The target, thioredoxin: MKPMLLDFSATWCGPCRMQKPILEELEKKYGDKVEFKVVDVDENQELASKYGIHAVPTLIIQKDGTEVKRFMGVTQGSVLAAELDKLL

The starting antibody Fv: VH: QITLKESGPTLVKPTQTLTLTCTFSGFSKSPKITIDSWIRQPPGKALEWLASISSSGIRPNNPSLKSRLTVTKDTSKNQVVLTMTNMDPVDTATYYCARTVFTDDEIYSLDVWGQGTLVTVSS VL: DIQMTQSPSSLSTSVGDRVTITCRASQGVEGDLAWYQQKPGKAPKLLIYAADNLQSGVASRFSGSGSGTDFTFTISSLQPEDVATYFCQQNFDHALTFGQGTKLEIK

A model of the two together, with the target as the first chain:
Amino acid sequence: MKPMLLDFSATWCGPCRMQKPILEELEKKYGDKVEFKVVDVDENQELASKYGIHAVPTLIIQKDGTEVKRFMGVTQGSVLAAELDKLL
Amino acid sequence: QITLKESGPTLVKPTQTLTLTCTFSGFSKSPKITIDSWIRQPPGKALEWLASISSSGIRPNNPSLKSRLTVTKDTSKNQVVLTMTNMDPVDTATYYCARTVFTDDEIYSLDVWGQGTLVTVSS
Amino acid sequence: DIQMTQSPSSLSTSVGDRVTITCRASQGVEGDLAWYQQKPGKAPKLLIYAADNLQSGVASRFSGSGSGTDFTFTISSLQPEDVATYFCQQNFDHALTFGQGTKLEIK
């Protein structure tokens, strides 16, 4: 399966708004190889609880349904790209 | 109209754990998104944020206080509870709870504060 | 965390004067800045939210402006009941931070 990058986010979250353009640029490079998904924690409270989300933004990279890496707070595209490259 | 009320002990001894409860009342309609915060103010000093909890369970703590703080929420009782371990005389302050409300359909939000409760930590 | 620096730390002026207080954030907070009034022995009272929005029930002589890192709070014509300490506060990130306060007095 393609790796997945989950972005747990909220509309009231300033850092989440900073993270969004970073992920949009990353998706231009990786969109064919990596599935990108934004999860609003206020609209998806059970899913956020399942993943143990206590901070936003939280970025989770998955491969084959298994969490590989987790980042809390604004994470630069180069850091995310390096982790994604390890899975491709 | 939303009203917040802090309750708990006003005097604790050093090393004891403080538990404060914030009770919310006066709701006619629950907002979709809320953030409840605990803030303290030592006598004559600036406000210091302690911890928050959102309606979705996001709960940041002040990193300078690290694991001393726990915030929990009981929506059935309209309560938010702060637990602060290992109290010290330097923690003497007025403790406030406050609520920030956001809605998708409105441009503004309401910030509401409790009256505060003075907690004295003395040997 | 985001440091909030207020200027001046205290101010003494006359009834009817225009009062200006500034607040600088150590990094951009967009418009996520609030101004509070606090009188002795009382909880802070929200005056301005989202940089420039007047809270319901707050007198129109209070106003705010700015975005990013530089913010201004203004009282257009100082009244005796405005003697208080004023704080800015960012709510851009979760680690809320307050300015150190500006004590406003009447000459």

The site on thioredoxin combines loop residues (Thr11 to Cys13, Val41, Asp42 and Ile53 to Val56) with helical ones (Gly14, Pro15, Arg17, Met18 and Gln45). Antibody residues are marked VH or VL and numbered sequentially along each chain.

All structures here are modelled, and every effect on binding is a computed judgment of the interface, not a measurement. Each trial mutates the parent sequence, the best design so far, and its mutations carry forward only if it ranks better.

## Trial 1: VH I58W

Q: VH Ile58, in CDR-H2, nestles against target Trp12, Val41 and Ile53 to Val56. What does tryptophan do here?

A: Predicted binding is greatly reduced, and the antibody cannot be placed reliably. The indole is probably too large for this enclosed spot.

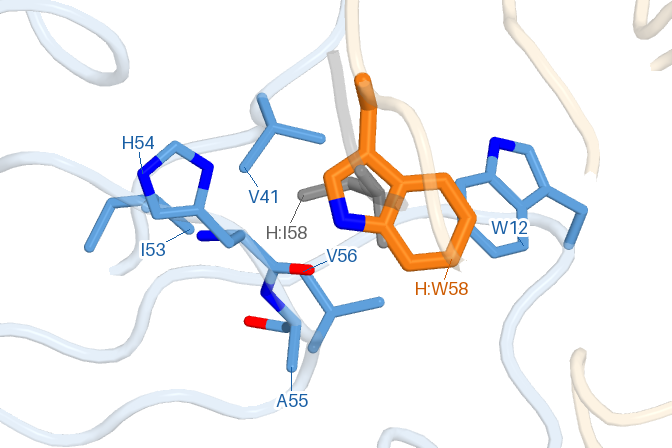
VH I58W beside target Trp12, Val41 and Ile53 to Val56, with the old side chain gray, the new one orange and the target's residues blue. The close-ups each come from a single predicted structure, whose polar contacts are dashed; a bond that most other predictions lack is treated as absent in the text.

## Trial 2: VH D104H

Q: VH Asp104, in CDR-H3, has no lasting contact with the target. What if it becomes histidine?

A: The design ranks about the same. Histidine also stays clear of the target, which may explain the tolerance, although VL His94 loses its hydrogen bond to the backbone of target Val56.

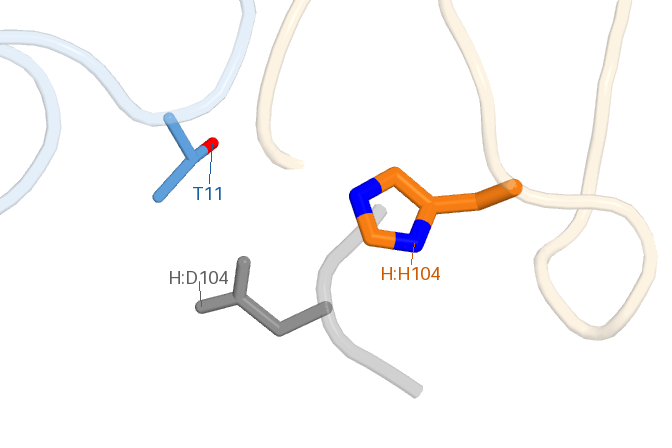
VH D104H with target Thr11, the old binder overlaid on the new pose.

## Trial 3: VH I35V, S56K and R59Y

Q: VH Ile35 touches target Trp12, VH Ser56 hydrogen-bonds to target Asp42, and VH Arg59 to target His54. How do valine, lysine and tyrosine fare in their places?

A: They rank far worse, with no dependable model of the complex. A long lysine may crowd the serine's niche, but no mutation can be singled out.

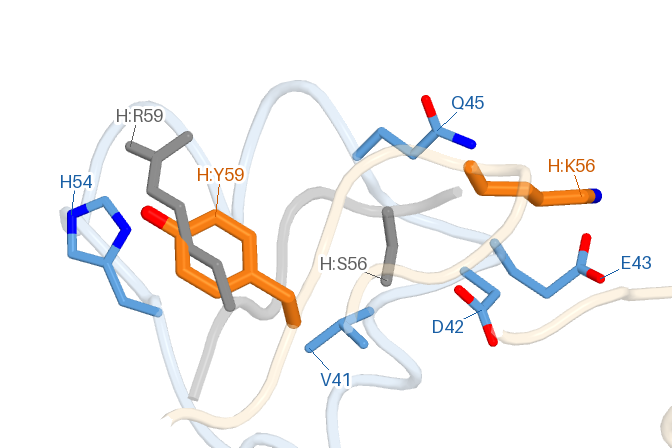
VH S56K and R59Y with target Val41, Asp42, Gln45 and His54.

## Trial 4: VH S56W

Q: VH Ser56 lies against target Val41, Asp42 and Gln45. What happens with tryptophan as the only change?

A: Predicted binding drops sharply, and the binding geometry becomes uncertain. There seems to be little room at this position.

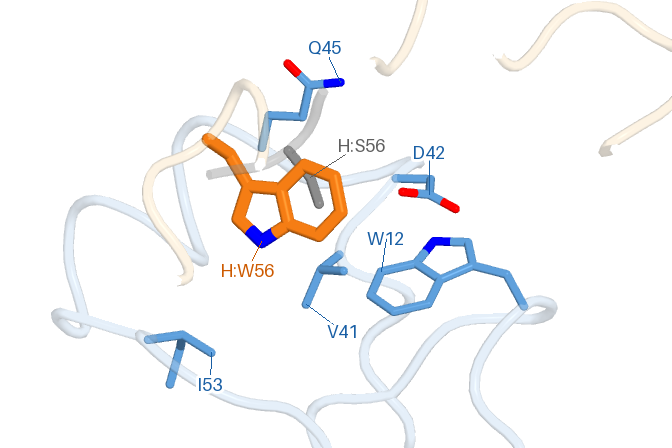
VH S56W among target Trp12, Val41, Asp42 and Gln45.

## Trial 5: VH S54Y

Q: VH Ser54, in CDR-H2, only grazes target Trp12. How does tyrosine compare?

A: It ranks worse. The ring does meet Trp12, but VH Ile35 loses that contact, and VH Ser56 loses both its hydrogen bond to target Asp42 and its contact with Gln45. The added bulk probably displaces its neighbours.

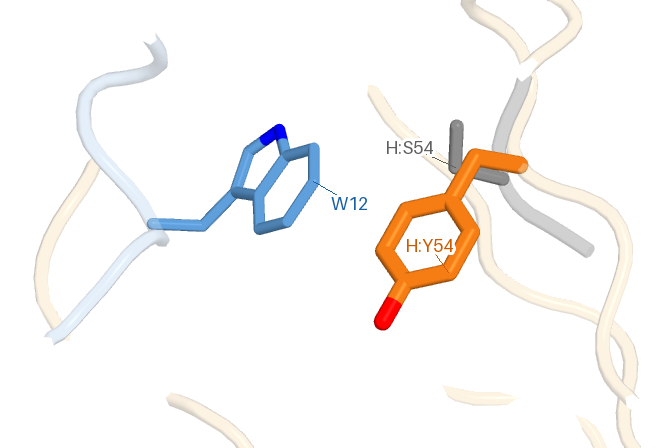
VH S54Y beside target Trp12.

## Trial 6: VH S55I, VH D104N and VL F92Q

Q: VH Ser55 brushes target Asp42 and Gln45, VH Asp104 has no steady partner, and VL Phe92 covers target Gly14, Pro15 and Met18. What do isoleucine, asparagine and glutamine do there?

A: The combination ranks far worse and yields no trustworthy pose. Crowding at VH 55 or the loss of a nonpolar ring at VL 92 could each contribute.

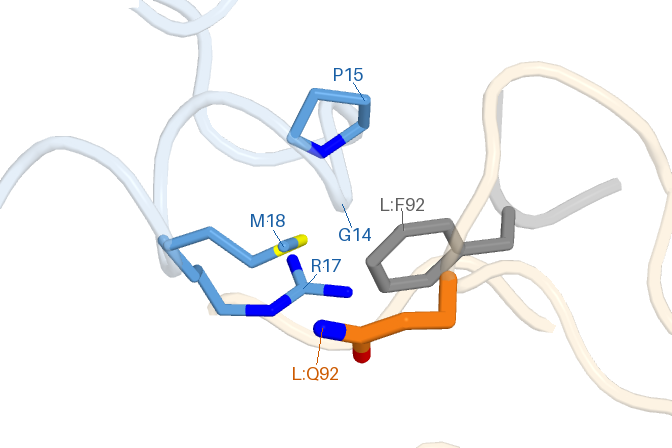
VL F92Q with target Gly14, Pro15, Arg17 and Met18.

## Trial 7: VH S55L

Q: What if VH Ser55 alone, at the fringe of target Asp42 and Gln45, becomes leucine?

A: Predicted binding is much reduced. Leucine gains no real contact, while VH Ser56 loses target Gln45 and VH Arg59 its hydrogen bonding to target His54. A larger, greasy group beside polar residues may push the loop out of position.

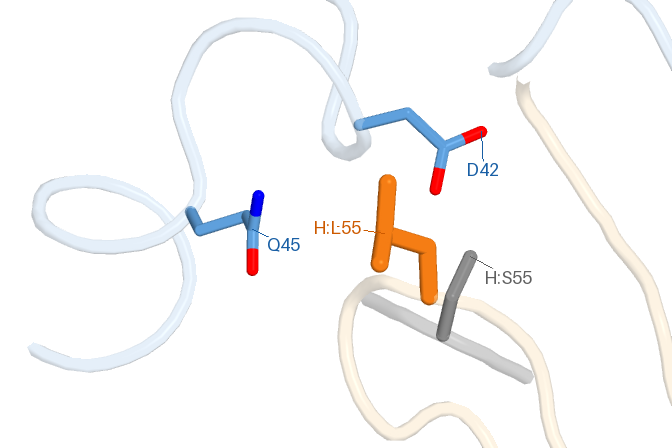
VH S55L near target Asp42 and Gln45.

## Trial 8: VH F102I

Q: VH Phe102, in CDR-H3, rests against target Trp12. How does isoleucine compare?

A: It ranks better, and this design becomes the parent sequence. Isoleucine touches the same tryptophan, so the contacts do not explain the gain. Its smaller, branched shape may fit the indole more comfortably.

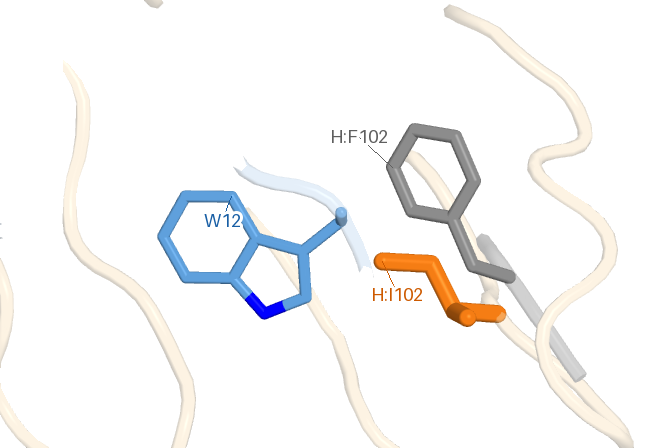
VH F102I beside target Trp12.

## Trial 9: VL F92P

Q: VL Phe92, in CDR-L3, touches target Pro15 and Met18 and shares a backbone hydrogen bond with target Gly14. What does proline do here?

A: The design ranks far worse, with no reliable placement. Proline lacks both the aromatic ring and a backbone NH, and its rigidity may distort the loop.

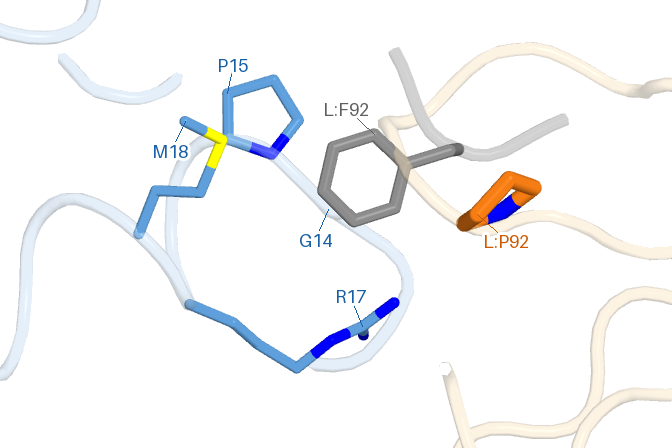
VL F92P with target Gly14, Pro15, Arg17 and Met18.

## Trial 10: VH S56A

Q: VH Ser56 hydrogen-bonds to target Asp42. What happens when it becomes alanine?

A: Predicted binding is essentially unchanged. Alanine gives up the bond but still touches target Val41, Asp42 and Gln45, suggesting that small size matters more than the hydroxyl.

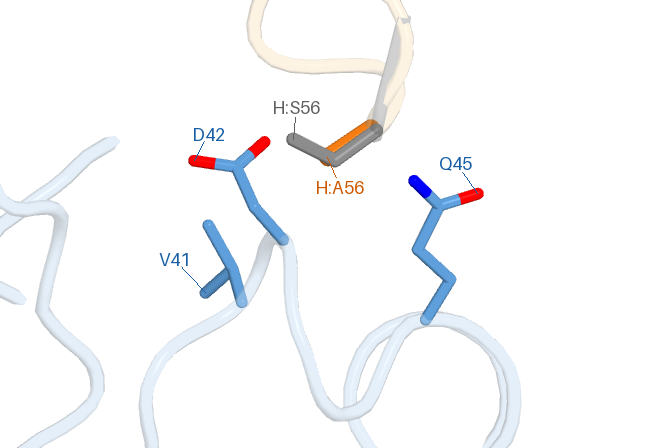
VH S56A with target Val41, Asp42 and Gln45.

## Trial 11: VH I33V

Q: In the parent sequence, VH Ile33 of CDR-H1 leans on target Asp42. How does valine fare?

A: It ranks about level. Valine keeps the contact, so isoleucine's extra carbon appears to add little.

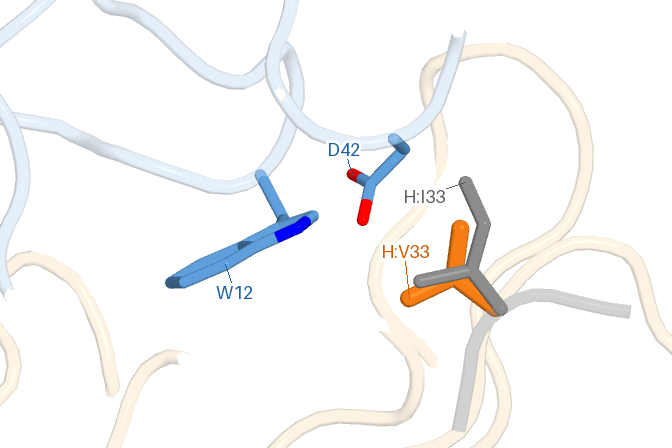
VH I33V near target Trp12 and Asp42.

## Trial 12: VH G57T, R59T and I107F

Q: VH Gly57 and Arg59 hydrogen-bond through their backbones to target His54, while VH Ile107 touches target Trp12. What do two threonines and a phenylalanine do in their places?

A: Predicted binding is reduced. VH Thr57 and Phe107 make no lasting contact, and VH Thr59 only skims target His54. The lost backbone bonds are a plausible cause, though the mutations' effects cannot be separated.

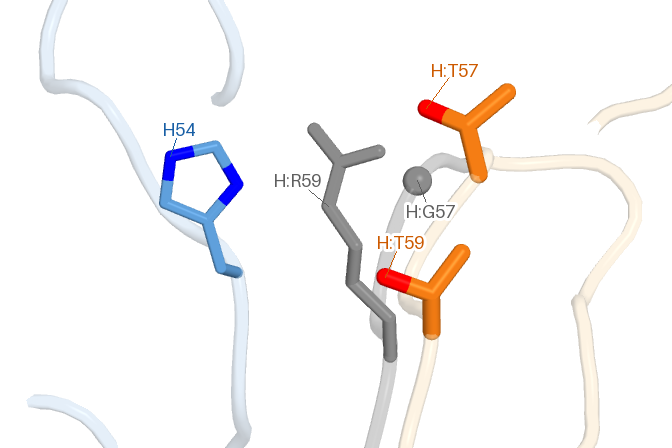
VH G57T and R59T beside target His54.

## Trial 13: VH I58L, VH P60Y and VL A95P

Q: VH Ile58 contacts target Trp12, Val41 and Ile53 to Val56, while VH Pro60 and VL Ala95 have no steady partners. How do leucine, tyrosine and proline fare there?

A: Predicted binding is improved, and all three join the parent sequence. VH Leu58 keeps target Trp12, Ile53, His54 and Val56. VH Tyr60 reaches target Trp12 and Ala55 and hydrogen-bonds to the Val56 backbone, while VL Pro95 stays off the target.

Elsewhere, target His54 loses its bond from VH Gly57 and its packing with VH Arg59, and VL His94 eases away from target Trp12. The tyrosine may outweigh these losses, but this trial alone cannot assign credit.

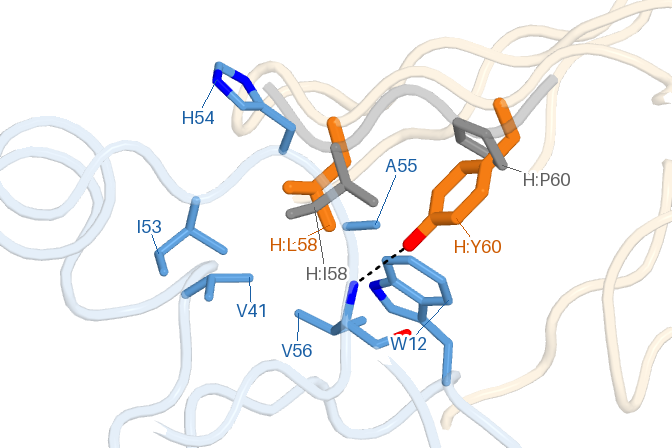
VH I58L and P60Y with target Trp12, Val41 and Ile53 to Val56.

## Trial 14: VH Y60S

Q: VH Tyr60 spans target Trp12, Ala55 and the Val56 backbone. What if it becomes serine?

A: The design ranks worse. Serine has a hydroxyl too, but makes no steady contact, probably because it is too short. This supports a real contribution from the tyrosine.

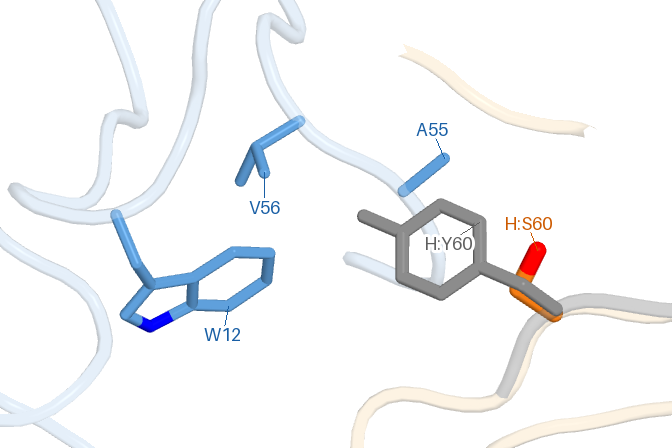
VH Y60S with target Trp12, Ala55 and Val56.

## Trial 15: VL F92L

Q: VL Phe92 now lies against target Gly14 and Met18, with a backbone hydrogen bond to the glycine. How does leucine compare?

A: It ranks worse. The bond and the partners all remain, so the contacts offer no explanation. A broad, flat ring may simply cover this helical patch better.

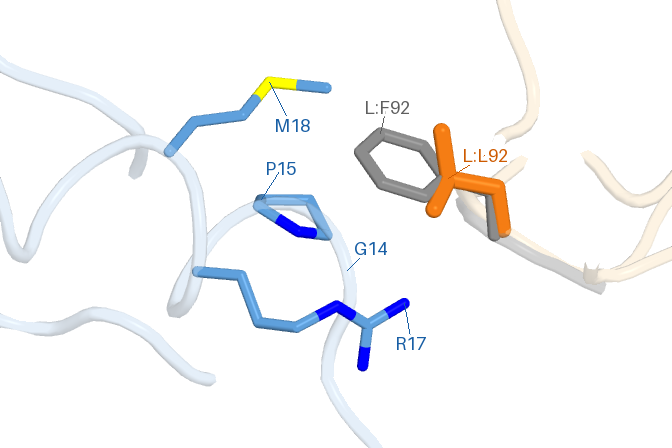
VL F92L with target Gly14, Pro15, Arg17 and Met18.

## Trial 16: VL H94I

Q: VL His94, in CDR-L3, now makes only glancing contact with target Trp12. What does isoleucine do here?

A: Predicted binding falls steeply. Isoleucine has no lasting contact, but so small a loss hardly accounts for the result. The polar histidine ring may help shape the loop.

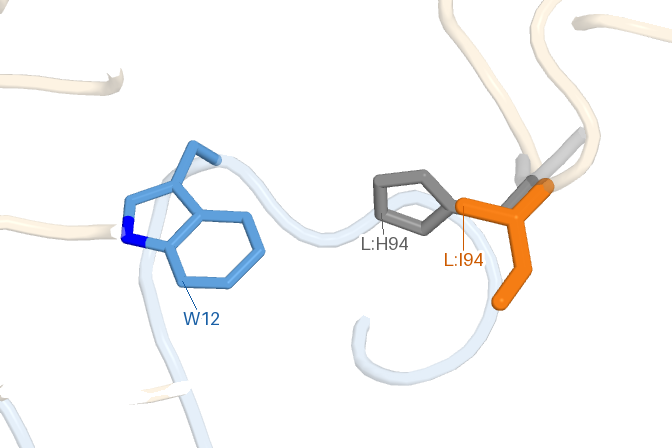
VL H94I near target Trp12.

## Trial 17: VH S56Y, VH L58V and VL H94L

Q: VH Ser56 meets target Asp42 and Gln45, VH Leu58 meets target Trp12, Ile53, His54 and Val56, and VL His94 skims target Trp12. How do tyrosine, valine and leucine fare there?

A: Together they rank far worse, leaving no credible pose. Bulk at VH 56 and the loss of VL His94 both echo earlier single mutations, though the blame cannot be apportioned.

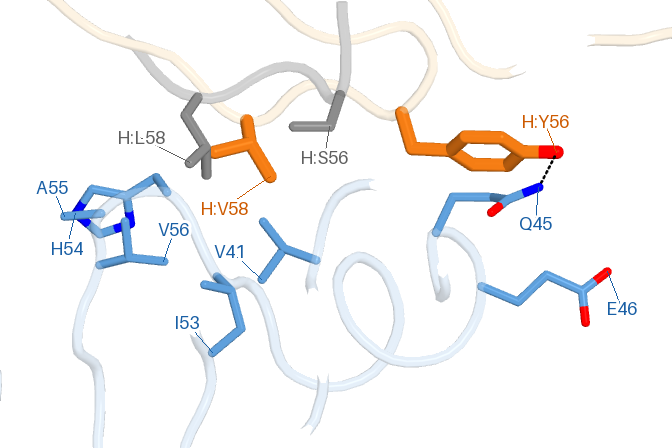
VH L58V and S56Y with target Val41, Gln45 and Ile53 to Val56.

## The best design

The design from trial 13 is the best overall, carrying VH I58L, P60Y and F102I plus VL A95P. It ranks better than the start, and its interface is predicted with moderate confidence.

Its sequence: VH: QITLKESGPTLVKPTQTLTLTCTFSGFSKSPKITIDSWIRQPPGKALEWLASISSSGLRYNNPSLKSRLTVTKDTSKNQVVLTMTNMDPVDTATYYCARTVITDDEIYSLDVWGQGTLVTVSS VL: DIQMTQSPSSLSTSVGDRVTITCRASQGVEGDLAWYQQKPGKAPKLLIYAADNLQSGVASRFSGSGSGTDFTFTISSLQPEDVATYFCQQNFDHPLTFGQGTKLEIK

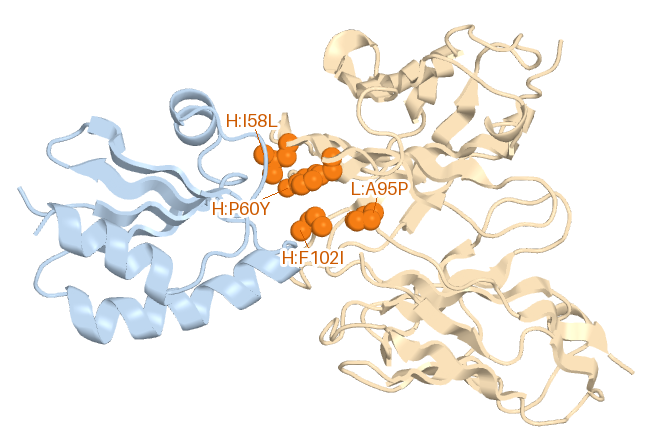
The final complex, with the target pale blue, the binder pale orange and the side chains that differ from the start as orange spheres.

## What thioredoxin wants from a binder

The predictions favor a well-fitted hydrophobic surround for target Trp12, supplied here by VH Ile35, Leu58, Tyr60, Ile102 and Tyr108. They prefer isoleucine over phenylalanine at VH 102, isoleucine or leucine at VH 58, and a tyrosine at VH 60 that reaches the backbone of target Val56.

Near target Asp42 and Gln45, they favor small residues: serine at VH 55, and serine or alanine at VH 56. On the target's helix, they prefer phenylalanine at VL 92 against Gly14 and Met18. VL Glu30 and Asp32 form modelled salt bridges with target Arg17, though no trial tests them.

The predictions argue against bulky side chains at VH 54 to 56, tryptophan at VH 58, proline at VL 92 and aliphatic replacements for VL His94. Even residues that hardly meet this target can be costly to change.